User: Which surface does this minibinder cover on its target, a bacterial SCP orthologue domain-containing protein from Actinomycetes?

Target: MNGGSIEGQDALAQALSAYRSGEVPERKVEKMAVKYLLSLLTKKAPGKSVEVRIPPYAAVQCVEGVRHTRGTPPNVVETDARTFLGLATGTTAWAEAVADGRVRATGTRADLTGLLPLTTPDGP

Starting binder: QDLAEEYRAAYEEAERIARRYFPDFSDYDIAKVGRVFYLDFDRDEIFNFLSDFPEDEREAIYEAVEEWREEQ

A model of the two together, with the target as the first chain:
Amino acid sequence: MNGGSIEGQDALAQALSAYRSGEVPERKVEKMAVKYLLSLLTKKAPGKSVEVRIPPYAAVQCVEGVRHTRGTPPNVVETDARTFLGLATGTTAWAEAVADGRVRATGTRADLTGLLPLTTPDGP
Amino acid sequence: QDLAEEYRAAYEEAERIARRYFPDFSDYDIAKVGRVFYLDFDRDEIFNFLSDFPEDEREAIYEAVEEWREEQ
């Protein structure tokens, strides 16, 4: 699936609803939500200087600057799907998630503060 | 958190698989290729994610991933 914006938006809403109910969304729904949000991230900040990983689903590169050179450690942001969805929708603060260990940020460029949130609910 | 250890083990297994196909790649290259074996990538995603690799290597990696998936 190449993740049309309506399907991604629906998956995101469904995953968030599941989290609010104290449940885990279906894997397919959670994956689609993650990939949708990663597409917003790469559109907002295109580049190859930071690798963002959301296991077990996906990884992308983003943020302009000097691209990662083979054979060297990358700048990395790694987090789980629930935390990423919270960061992307503004219900989870970046600084708290890093301090809590929910986000692993390695390397000097691994700071997404200026890019978050990726989407916010409009009024109803 | 158990999830961090679980993901670490999955990455390590994927790196072991990638090393089987590409024994001469550097450790950092294997780590990156292992993510391609572990995570749910399609061909375009692989080619974009590995844009720092020559095209012939990206094609070989894609073929190895497809071969691995067929064996599962």

Advisor: It covers target strands bearing E51, R53 and A59, a nonpolar patch around P55 and P56, helical K31 and K35, and the loop carrying R67 and R70. Every structure and outcome here is a computed prediction, with no laboratory measurement behind it. Each mutant is made from and compared with the incumbent, the best design so far.

User: Binder K32, in helix 2, grazes target E51, Q61 and H68. Can K32Q be regarded as beneficial for engaging the target?

Advisor: Yes, it is predicted to be beneficial, and becomes the incumbent. Glutamine only brushes target Q61, H68 and R70, but binder D40 gains a backbone hydrogen bond with target P56. Removing positive charge near an arginine-rich surface may help.

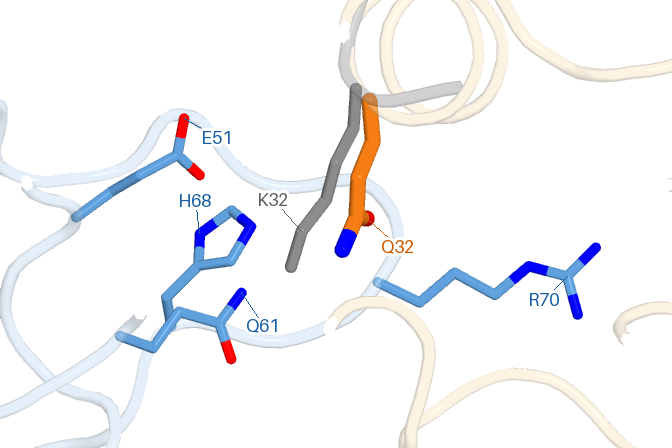
K32Q is shown with the old side chain gray, the new one orange, and target E51, Q61, H68 and R70 blue. These views use one predicted model apiece and draw its polar contacts as dashes; the discussion ignores those that don't recur across predictions.

User: Binder loop residue L39 rests against target P55 through A59, and E45 in helix 3 salt-bridges target K35. Is binding enhanced by L39M with E45D?

Advisor: No, predicted binding is diminished. D45 keeps the salt bridge, but M39 loses target Y57 and A59. Branched leucine may fit this patch better, though neither replacement is tested alone.

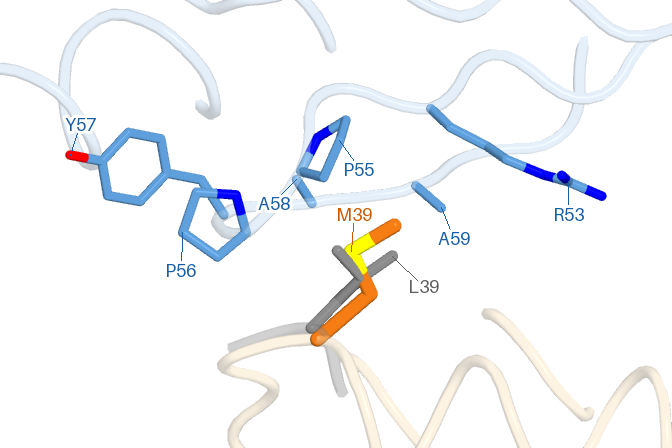
L39M is shown beside target R53 and P55 through A59.

User: Binder D29, in helix 2, salt-bridges target R70. Will the target be bound less tightly after D29L plus L39Q at the nonpolar patch?

Advisor: Yes, far less tightly in the prediction, which finds no reliable pose. Losing a charge pair and making a nonpolar contact polar could both contribute.

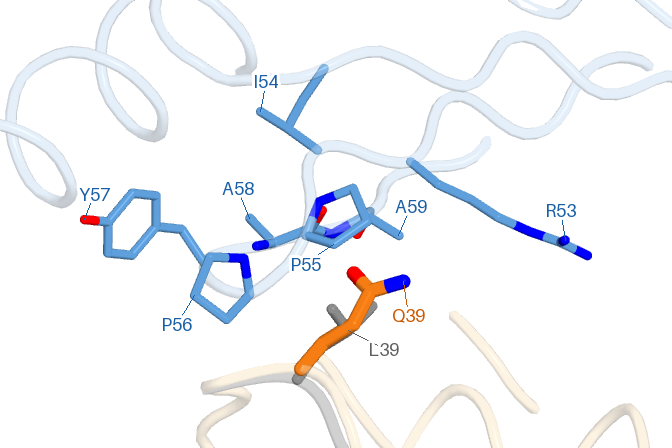
L39Q is shown with target R53 through A59.

User: Binder R35, in helix 2, salt-bridges target E51 while lying against the like-charged R53. Is R35N beneficial?

Advisor: No, it is predicted to be detrimental. Asparagine hydrogen-bonds to both residues, but the pose shifts and binder D29 loses its bridge to target R70. A short polar side chain may pack too little here.

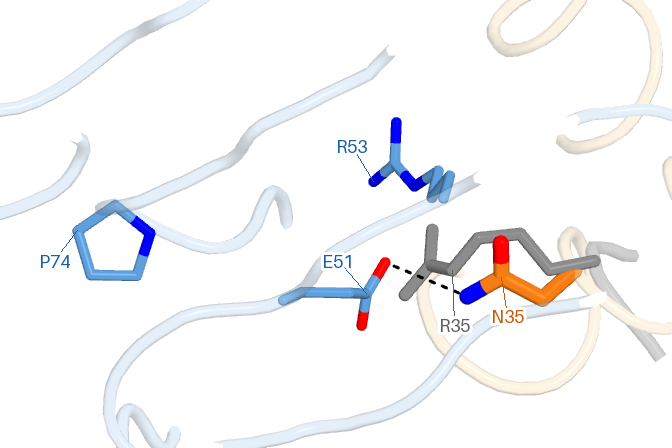
R35N is shown with target E51, R53 and P74.

User: Binder Y38 in helix 2 touches target P55 and P56, while loop residue D52 and helix 4's E57 salt-bridge target R67 and R70, respectively. Do Y38F, D52N and E57G enhance binding?

Advisor: No, predicted binding is greatly diminished, with no dependable placement. Neutralizing two acids that face arginines is a plausible cause, although the replacements cannot be separated.

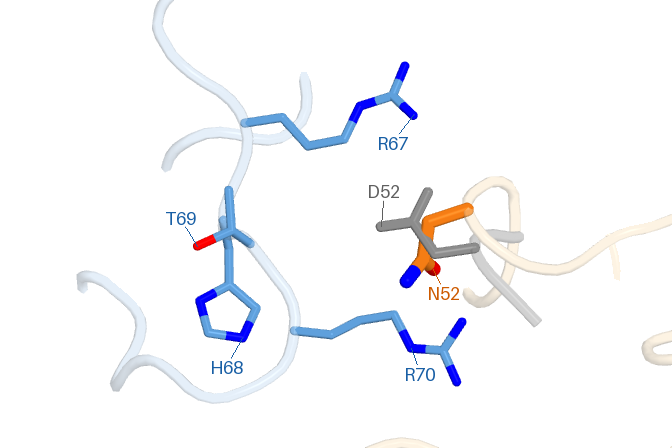
D52N is shown beside target R67 through R70.

User: Binder Y7, in helix 1, shares target P55 with L39, and binder D52 pairs with target R67. Will Y7D, L39D and D52N loosen binding?

Advisor: Yes, binding is expected to be much looser, and the pose is uncertain. Burying acids against a nonpolar patch is probably costly, as may be losing the charge pair.

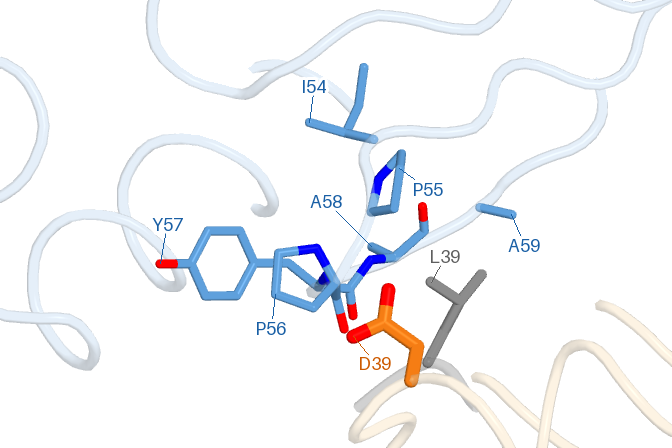
L39D is laid onto the earlier design's pose beside target I54 through A59.

User: Binder Y28, in helix 2, leans on target G71 and P73, Q32 skims the surface, and R35 pairs with target E51. Can Y28D, Q32K and R35M be considered beneficial?

Advisor: No, together they are computed to be detrimental. D28 keeps only target G71, M35 touches target R53, and K32 takes over the bridge to target E51. Undoing the favorable K32Q may contribute despite that bridge.

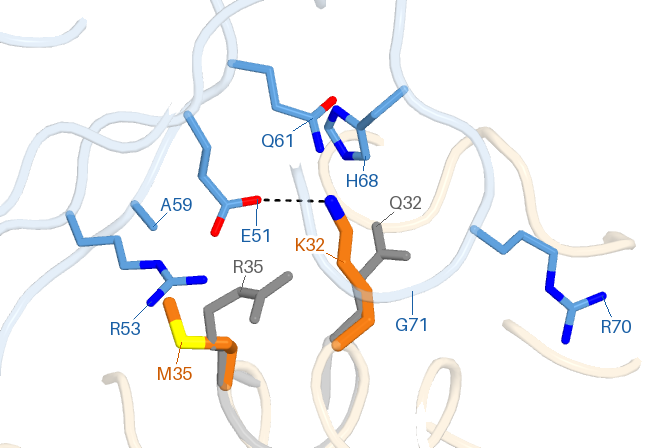
R35M and Q32K are shown with target residues including E51, R53, H68 and G71.

User: Binder Y11 in helix 1 hydrogen-bonds to target E78, F49 in helix 3 contacts target E51 and A59, and loop residue F53 lies against target R70. Is binding enhanced by Y11P, F49Y and F53E?

Advisor: No, modelled binding falls sharply, leaving no trustworthy pose. Proline may disrupt the helix, and the other replacements add polarity at packing sites, so the cause is unresolved.

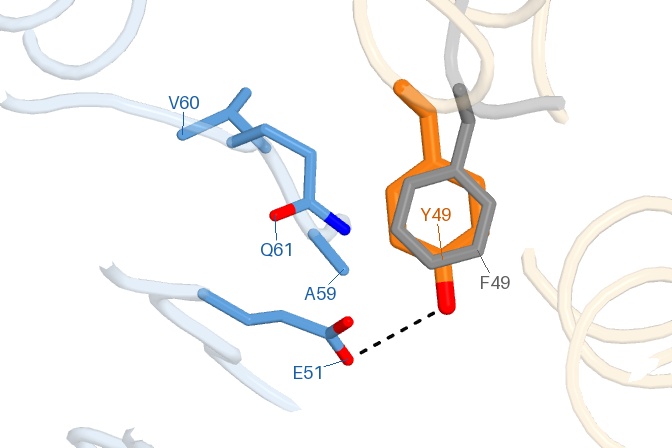
F49Y is shown with target E51, A59, V60 and Q61.

User: Binder loop residue D2 has no lasting target contact, while Y28 touches target G71 and P73. Will the target be held less tightly after D2S and Y28D?

Advisor: No, more tightly by prediction, making this mutant the incumbent. D28 hydrogen-bonds to target T72, and binder R35 reaches the backbone of target G71. Polar contacts may suit this loop, though D2S could contribute. Y28D also appeared in a losing mutant, so a group's outcome need not describe each member.

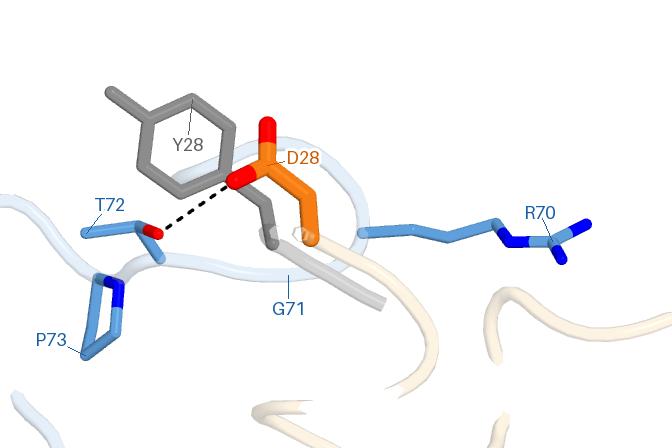
Y28D is shown beside target R70 through P73.

User: Binder A4 in helix 1 touches target R104, while A14 in that helix and V36 in helix 2 make no consistent target contact. Are A4S, A14G and V36A beneficial?

Advisor: No, they are predicted to be strongly detrimental. S4 loses that contact, and binder Y11 and Y38 lose interactions with target E78 and P56, respectively. Glycine and a smaller side chain at position 36 might weaken the supporting fold.

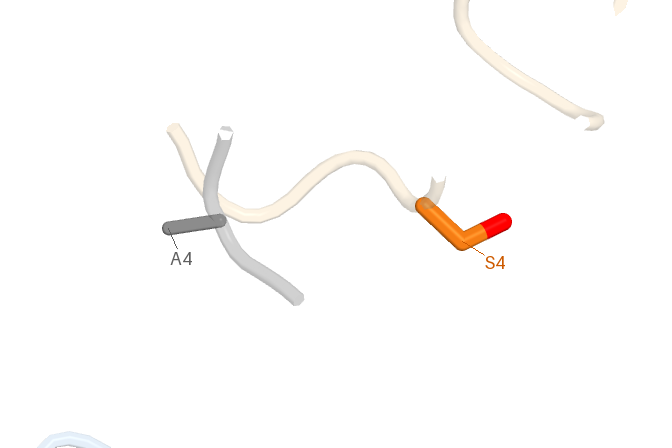
A4S is shown with the old binder laid onto the new pose and no target residue near enough to draw.

User: In binder helix 2, D28 hydrogen-bonds to target T72, A31 has no steady partner, and R35 contacts target E51, R53 and G71. Do D28A, A31E and R35L enhance binding?

Advisor: Yes, predicted binding is enhanced, and this mutant becomes the incumbent. A28 only grazes the target, E31 takes over the bond to target T72, and L35 rests against target R53. Binder Q32 gains hydrogen bonds to target E51, Q61 and T72. Leucine may preserve packing while removing repulsion, but no single replacement can be credited.

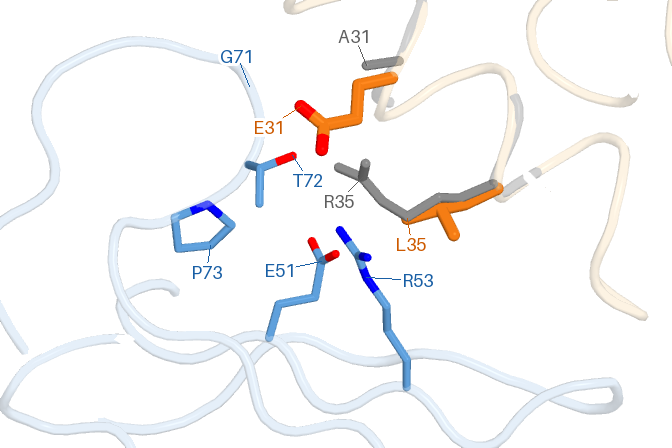
R35L and A31E are shown with target E51, R53 and G71 through P73.

User: Binder D29 salt-bridges target R70, which binder F53 also touches. Will D29Q and F53I loosen binding?

Advisor: Yes, looser binding is expected. Neither new residue holds a target contact, and binder E31 and Q32 lose their hydrogen bonds to target T72. Holding R70 may help position that whole target loop.

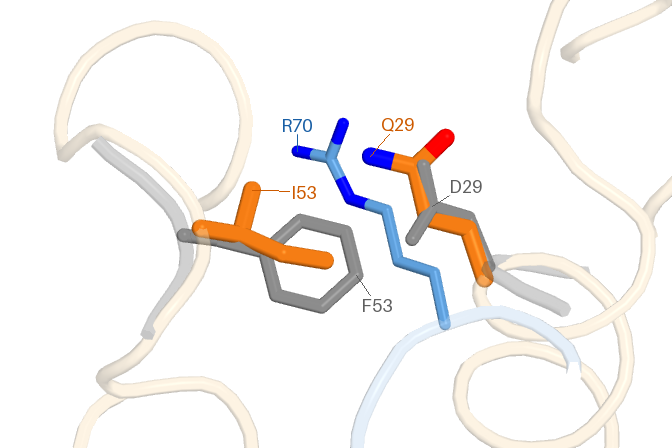
D29Q and F53I are shown with target R70.

User: Binder loop residues F41 and P54 lightly touch target A59 and R70, respectively. Can F41V with P54L be regarded as beneficial?

Advisor: No, the pair is predicted to be detrimental. Both contacts stay marginal, but binder D40's backbone hydrogen bond moves from target Y57 to P56, and binder F49 loses target Q61. Altered loop shape may be responsible.

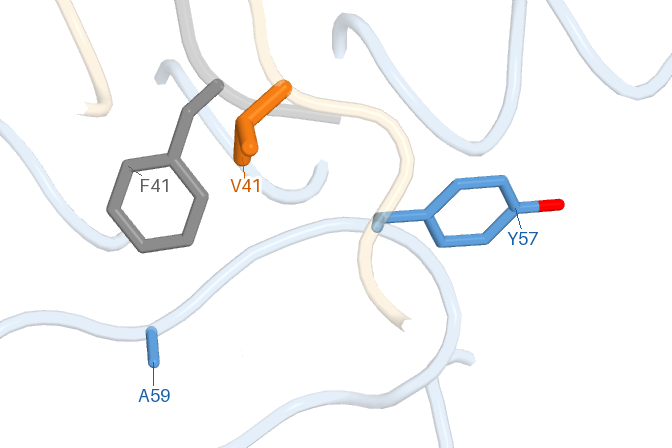
F41V is shown with target Y57 and A59.

User: Binder N48, in helix 3, makes a backbone hydrogen bond to target K48. Does N48S enhance binding?

Advisor: No, predicted binding is essentially unaltered, so the incumbent stays. Serine only brushes target K48, suggesting that this bond contributes little.

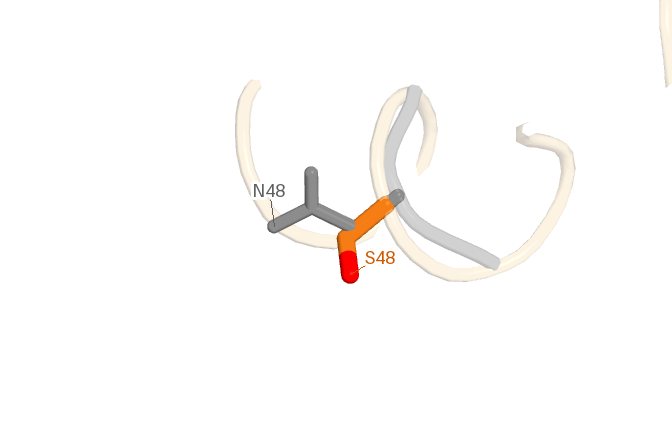
N48S is shown with no target residue near enough to draw.

User: Binder P54 just reaches target R70. Will the target be bound less tightly after P54S?

Advisor: No, about equally tightly by prediction, and the incumbent stays. Serine makes the same glancing contact. Proline seems dispensable, so the earlier pair's loss may reflect F41V or leucine's bulk.

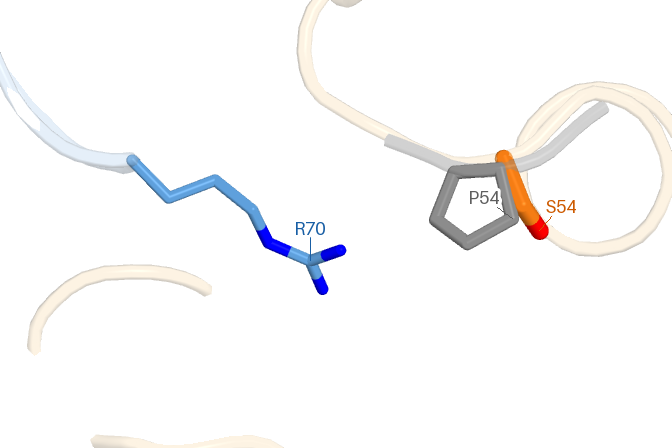
P54S is shown beside target R70.

User: Binder L39 still lies against target P55 through A59. Is L39W beneficial?

Advisor: No, it is predicted to be highly detrimental. Tryptophan reaches target R53 but loses P55, and binder Q32 loses its hydrogen bonds to target E51, Q61 and T72. The large ring probably disturbs how helix 2 sits.

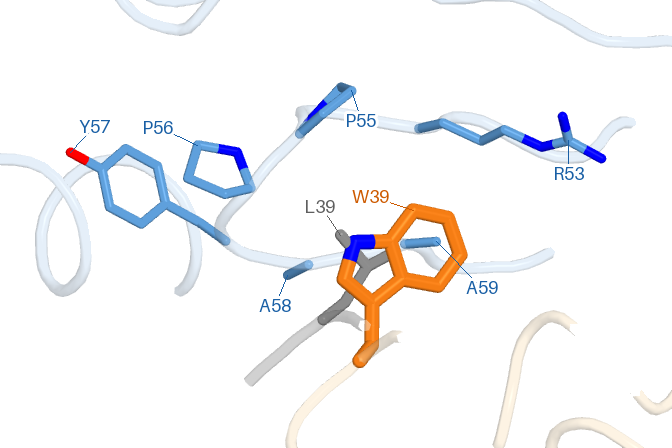
L39W is shown with target R53 and P55 through A59.

User: Which design is best overall, and what does this target want?

Advisor: The best carries D2S, Y28A, A31E, K32Q and R35L. Its interface is confidently modelled, and it is predicted to bind far better than the start.

Final binder: QSLAEEYRAAYEEAERIARRYFPDFSDADIEQVGLVFYLDFDRDEIFNFLSDFPEDEREAIYEAVEEWREEQ

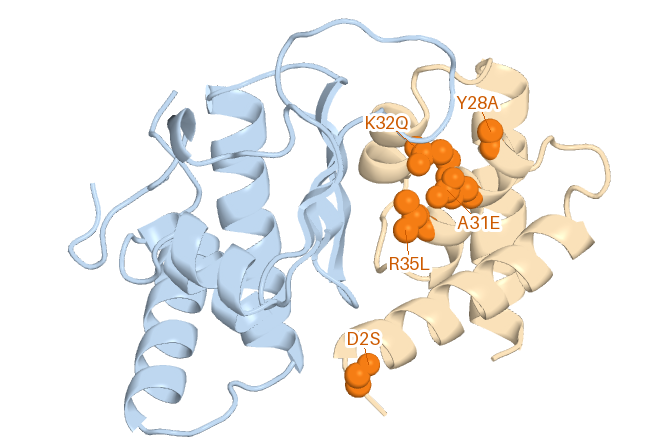
The final complex shows the target pale blue, the binder pale orange, and side chains that differ from the start as orange spheres.

The predictions favor leucine at binder position 39 against target P55 through A59, flanked by binder Y7 and Y38. They favor acids facing the target's basic residues: binder D29 and E57 at R70, D52 at R67, D40 at K31 and E45 at K35. Binder Y11, F49 and F53 add aromatic packing. In helix 2, the preferred combination is hydrogen-bonding E31 and Q32 near target T72, with nonpolar L35 against target R53.

On the binder, the predictions argue against tryptophan at 39, asparagine at 35 and lysine at 32. Less certainly, because those replacements come in groups, they discourage methionine or polar residues at 39, removing the acids facing target R67 and R70, and putting proline or glycine into the helices.